Substitutions in a minibinder against a WYL domain-containing protein

The target is a WYL domain-containing protein from Bacillales, possibly just one domain of it.

Target sequence: MKRELIKICERQELAEMIYMRADGTLTKRRIQILAVCEDSFKAYCFFRRGNRTFTIDRVLSVQRVISRESWAI

Starting binder sequence: GLSVKEVAEPLADHFLDLLEESKGKDVSKLIRKFLKYLRDVAKKGGISKKKLRRIGRIMLKRIKRKLKWDRKETEKFEKEFSSIAEEILSQ

All structures and binding effects described here are computed, and none has been measured.

1. With G1A and V7K, the binder is predicted to bind far more weakly, so the starting sequence remains the working design. Binder Val7, in helix 1, rests against target Leu26, which binder Gly1 only grazes. The variant cannot be placed reliably on the target. Putting a charged lysine against a leucine is the likelier problem, although the substitutions are not tested separately.

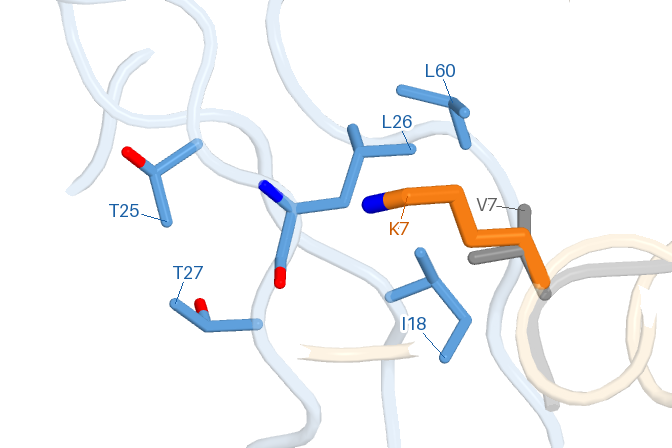
V7K, laid onto the earlier design's pose, with the old side chain in gray, the new one in orange and target residues including Ile18, Leu26 and Leu60 in blue. The close-ups each come from a single predicted structure, whose polar contacts are dashed; only those that persist from model to model count as bonds in the text.

2. E6V, H14M, L18K and Y37Q together give a design predicted to bind far worse, and all are dropped. In the working design, binder His14 in helix 1 touches target Met1, Glu4 and Ser61 and hydrogen bonds to Glu4. Binder Tyr37 in helix 2 bonds to the target backbone at Ile56 and Val59. Binder Leu18 lies against target Glu4, while binder Glu6 is peripheral. No dependable binding mode emerges, perhaps because hydrogen-bonding groups on both helices are replaced at once.

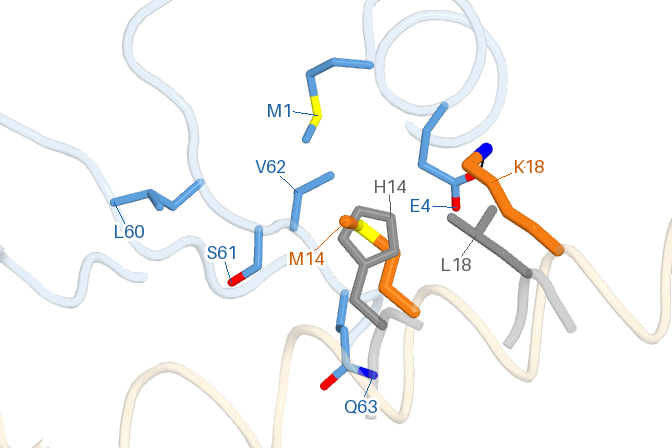
H14M and L18K, with target Met1, Glu4 and Leu60 through Gln63.

3. Y37R alone is predicted to bind more tightly and becomes the working design. Like the tyrosine, the arginine touches target Met1 and hydrogen bonds to the backbone of target Ile56 and Val59, though it gives up the packing against Val59. Arginine offers several donors on a long, flexible side chain, which may suit the backbone carbonyls of this target loop better than a single hydroxyl does.

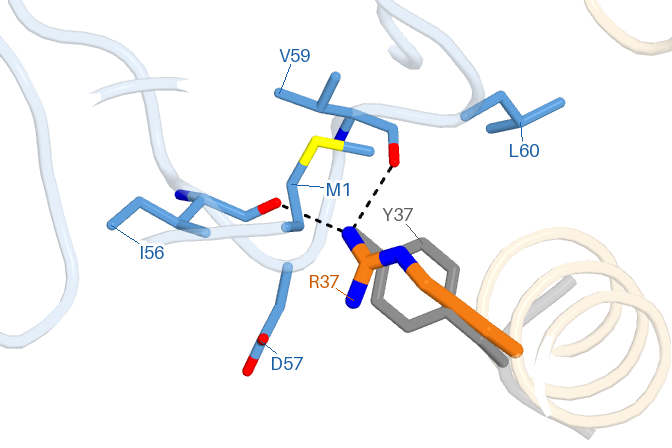
Y37R, with target Met1, Ile56, Asp57, Val59 and Leu60.

4. The pair L2E and K44W is predicted to bind much more weakly and is not kept. Binder Leu2, in the N-terminal loop, covers target Ile18, Leu26, Thr27 and Lys28. Glutamate loses Ile18 but adds hydrogen bonds to the target backbone at Leu26 and Lys28. In helix 2, binder Lys44 hardly reaches the target, whereas tryptophan spreads over target Met20, Arg21, Ala22 and Arg58. Added contacts evidently do not ensure a gain. The cost may lie in bringing a charge to a partly hydrophobic patch, or in binder Leu11 and Val41 losing target Ser61 and Arg58, respectively.

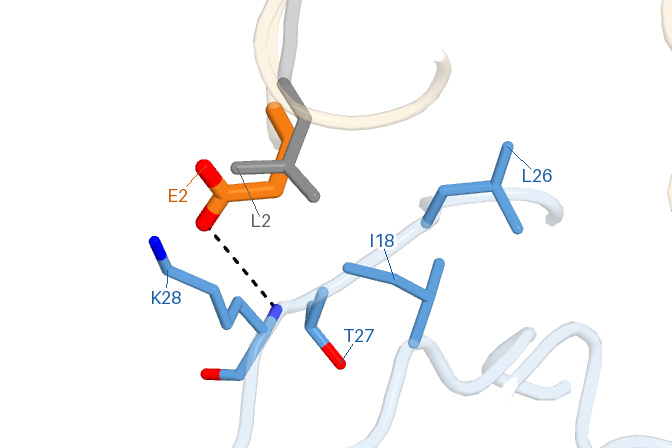
L2E, with target Ile18, Leu26, Thr27 and Lys28.

5. This round combines H14L and R37L, and the variant is predicted to bind far worse, leaving the working design unchanged. Binder His14 now hydrogen bonds to both target Glu4 and the backbone of target Val62, while binder Arg37 holds the target loop. A leucine side chain can make none of these bonds, which plausibly explains why no convincing complex is found.

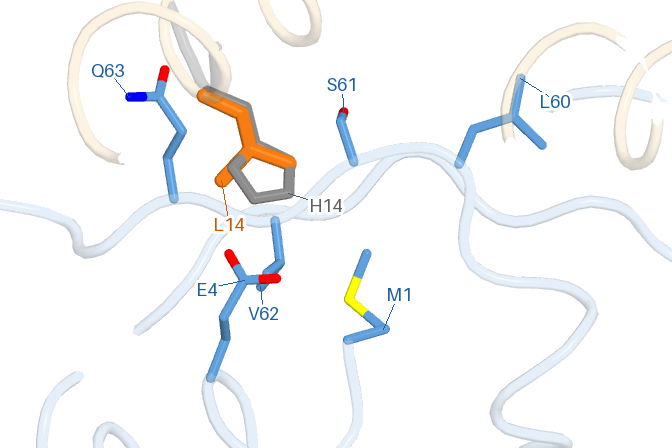
H14L, laid onto the earlier design's pose, with target residues including Met1, Glu4, Ser61 and Val62.

6. Carrying H14N and R37K, the binder is predicted to bind far more weakly, and neither substitution stays. Its placement on the target is uncertain, even though asparagine is polar and lysine preserves the charge. Asparagine may be too short to bridge target Glu4 and Val62, and lysine lacks the broad guanidinium group that could span target Ile56 and Val59. For at least one of these positions, polarity alone seems insufficient.

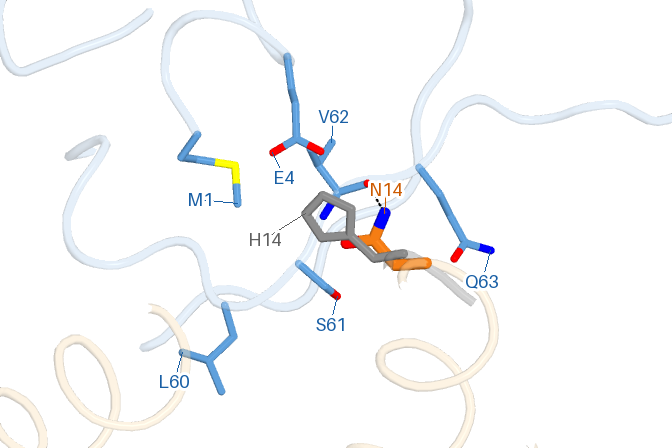
H14N, with target Met1, Glu4 and Leu60 through Gln63.

7. G1I, H14T, V41Y and G45H yield a variant predicted to bind much worse, and it is discarded. In helix 2 of the working design, Val41 sits against target Arg58 and Leu60, and Gly45 skims target Met20 and Gly24. Binder Gly1 brushes target Thr25 and Leu26. The variant has no trustworthy pose to inspect. Threonine probably cannot reach the partners of His14, and two new rings on helix 2 could crowd the target.

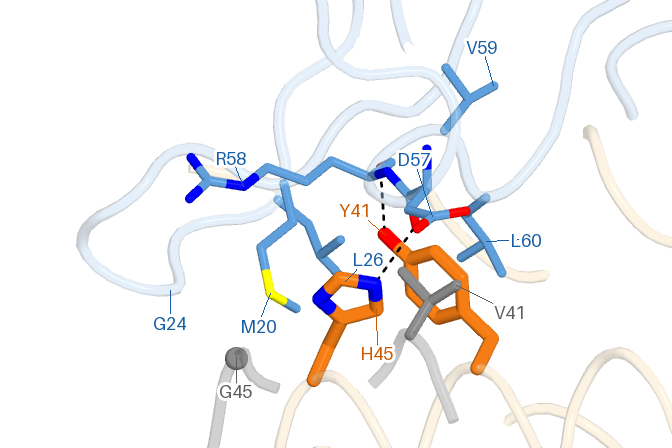
V41Y and G45H, with target residues including Met20, Gly24, Arg58 and Leu60.

8. The set L2A, D13T, E21D and V41R is predicted to bind far more weakly, so the working design stands. Binder Asp13 and Glu21 make only glancing contacts, which directs suspicion to the other two sites. Alanine removes most of the side chain lying on target Ile18 and Leu26, and arginine brings a charge next to target Leu60. Both explanations are inferences, since the variant does not dock with any certainty.

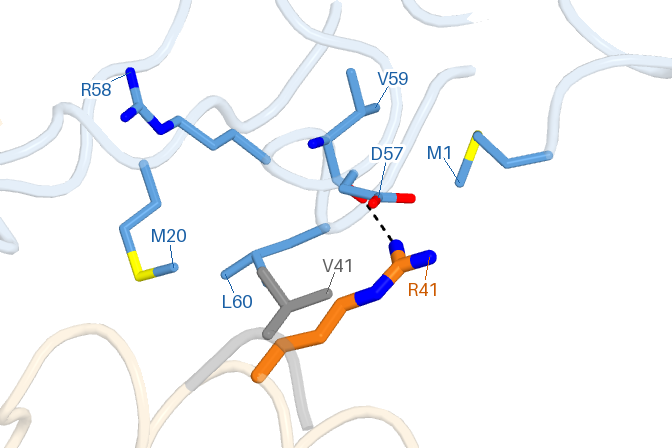
V41R, with target Met1, Met20 and Asp57 through Leu60.

9. With E20K and V41I, the design is predicted to bind better, and both are carried forward. Binder position 20, in helix 1, has no consistent target contact as either residue. At binder position 41, isoleucine keeps target Leu60 and trades target Arg58 for Met20. One extra carbon probably fills this hydrophobic spot more fully, though the charge reversal of E20K could contribute from a distance.

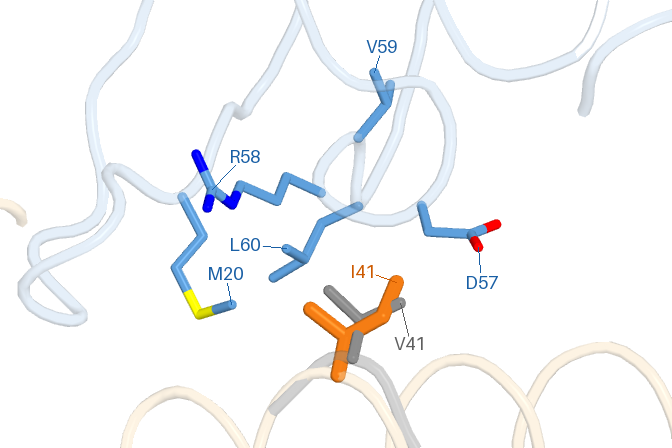
V41I, with target Met20 and Asp57 through Leu60.

10. H14F plus K44R is predicted to bind more tightly and gives the new working design. Phenylalanine retains the packing against target Met1, Glu4, Ser61 and Val62 without the histidine's hydrogen bonds, suggesting that a flat ring matters more here than those bonds. Binder Lys44 only grazes target Met20, whereas arginine hydrogen bonds to the backbone of target Asp57. Target Ile18 also passes from binder Leu2 to Leu11. Either substitution could account for the gain.

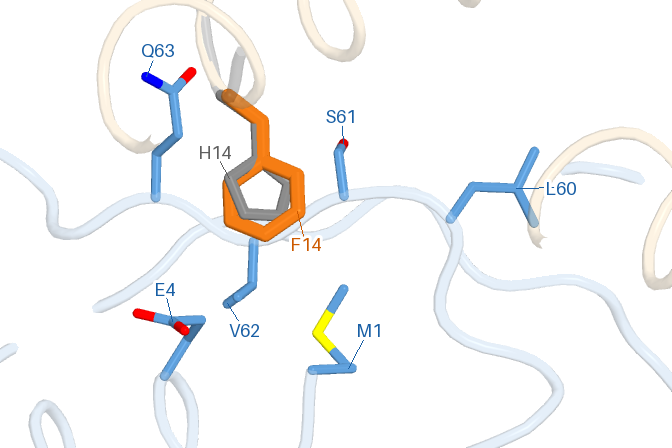
H14F, with target residues including Met1, Glu4, Ser61 and Val62.

11. After F14E and I47W, the binder is predicted to bind far worse, and the pair is rejected. No reliable complex is obtained. Glutamate removes the ring at binder position 14 and would put a negative charge beside target Glu4. Binder Ile47, in the loop after helix 2, nestles against target Met20 and Leu26, where tryptophan may be too bulky.

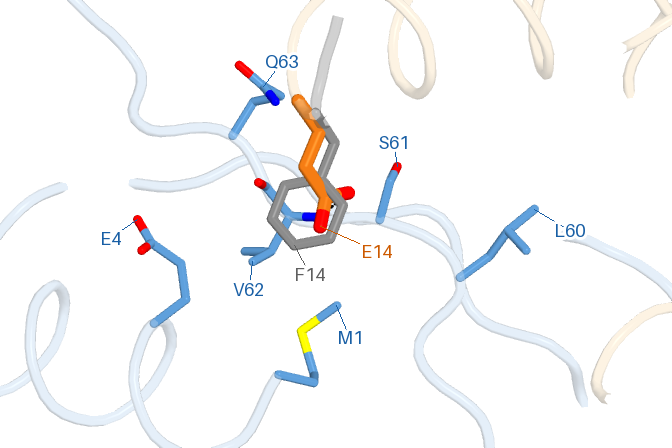
F14E, with target Met1, Glu4 and Leu60 through Gln63.

12. The F14L and I41F variant is predicted to bind much more weakly and is set aside. Binder Leu14 touches only target Ser61, losing Met1, Glu4 and Val62, and binder Arg37 also leaves target Met1. Binder Phe41 keeps target Met20 and Leu60 and adds Leu26, Arg58 and Val59. The thinner packing at position 14 is a plausible cause, but the larger residue at 41 might also shift how the helices sit.

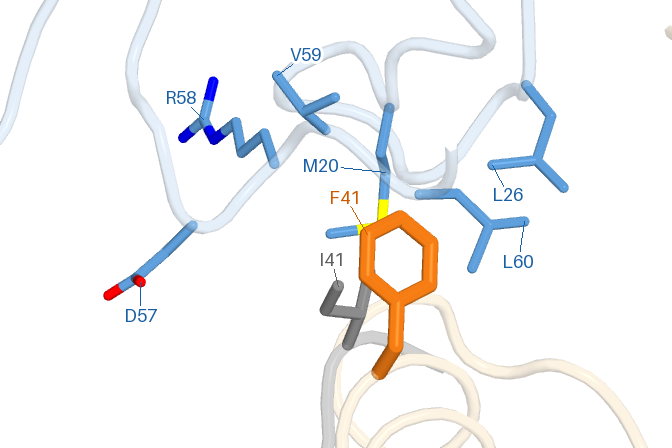
I41F, with target Met20, Leu26 and Asp57 through Leu60.

13. This round brings A12G, F14H, F34Y and L38M, which together are predicted to bind better and enter the working design. Binder His14 regains its hydrogen bond to target Glu4 and lies against target Ser61 and Gln63. In helix 2, Tyr34 lightly touches target Leu60 and Ser61, where Phe34 has no lasting contact, while Met38 loses the hold of Leu38 on target Leu60. Binder position 12 stays out of steady contact. Binder Leu18 loosens from target Glu4, and binder Glu21 loses both an unfavorable approach to that glutamate and a salt bridge to target Lys7. These mixed changes do not clearly explain the improvement.

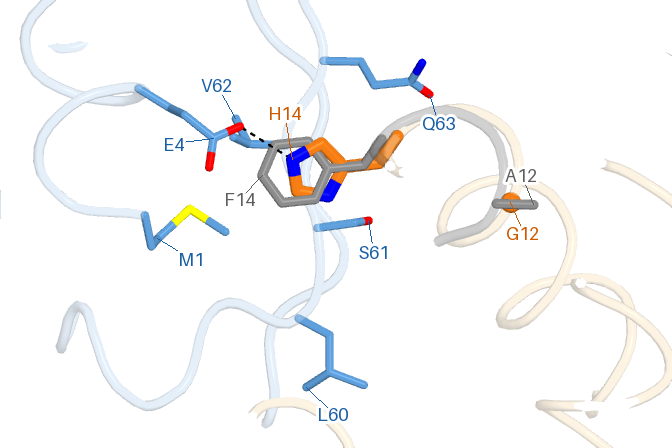
F14H and A12G, with target residues including Glu4, Ser61 and Gln63.

14. On its own, L18R is predicted to bind more weakly, so leucine stays. Binder Leu18, in helix 1, scarcely meets target Glu4, whereas arginine lies against it and forms a salt bridge. However, binder Arg37 loses its hydrogen bonds to the backbone of target Ile56 and Val59. The new ion pair may come at the price of a more valuable interaction on the other helix.

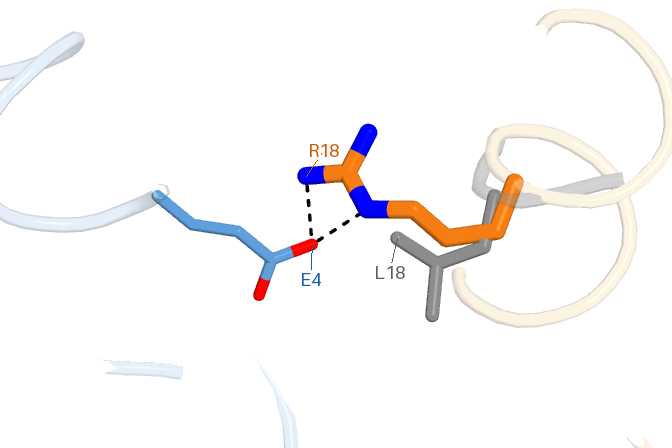
L18R, with target Glu4.

15. The single substitution Y34M is predicted to bind worse, and the working design keeps tyrosine. Methionine loses the light contact with target Leu60 and Ser61. Other contacts shift too: binder Leu11 yields target Ile18 to Leu2, His14 moves from target Gln63 to Val62, and Ile41 leaves target Asp57. An aromatic ring at position 34 may help position the binder's helices despite touching the target so little.

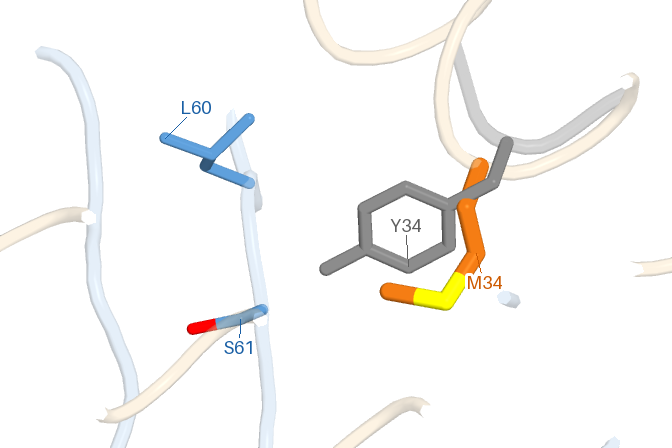
Y34M, with target Leu60 and Ser61.

16. With G45L, the binder is predicted to bind far more weakly, and glycine is retained. Binder Gly45, near the end of helix 2, passes close to target Met20 and Gly24, and the variant finds no well-defined position on the target. Since nothing else changes, the simplest inference is that there is no room for a leucine side chain.

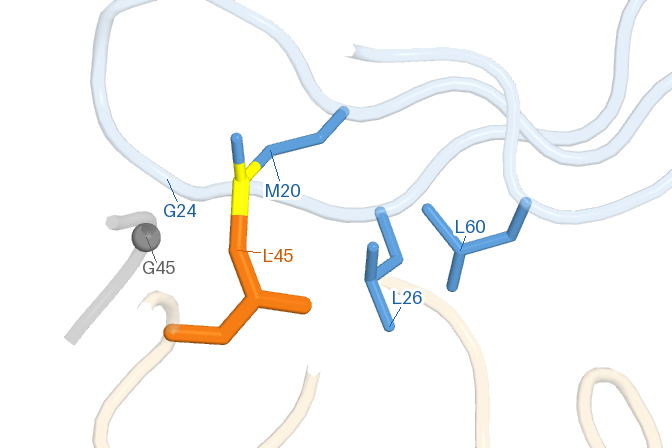
G45L, with target Met20, Gly24, Leu26 and Leu60.

The best design overall comes from round 13. It differs from the start by A12G, E20K, F34Y, Y37R, L38M, V41I and K44R, and is predicted to bind far more tightly, with a confidently modelled interface.

Final binder sequence: GLSVKEVAEPLGDHFLDLLKESKGKDVSKLIRKYLKRMRDIAKRGGISKKKLRRIGRIMLKRIKRKLKWDRKETEKFEKEFSSIAEEILSQ

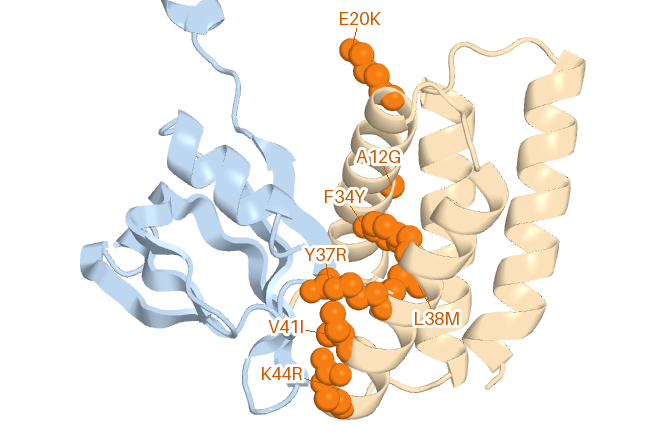
The final complex, with the target in pale blue, the binder in pale orange and side chains that differ from the start as orange spheres.

The predictions favor a binder that covers target Ile18, Met20, Leu26 and Leu60 with moderately sized nonpolar side chains, here Leu2, Val7, Pro10, Leu11, Ile41 and Ile47. Beside that patch, they favor arginine at binder position 37 to hydrogen bond to the target backbone at Ile56 and Val59, the only gain traced to a single substitution. Binder Arg44 plays a similar part at target Asp57. Binder position 14 does best with a ring, histidine or phenylalanine, near target Glu4 and Ser61, while binder Asp13 and Asp17 hydrogen bond with target Gln63. Tyrosine is preferred to methionine at binder position 34.

The clearest things to avoid in the binder are a bulky residue such as leucine in place of Gly45, and arginine at 18 despite its salt bridge. The predictions also disfavor charges at 2, 7 and 41, large aromatics at 41, 44 and 47, side chains without a ring at 14, and glutamine, leucine or lysine at 37, though each of these appears only alongside other substitutions.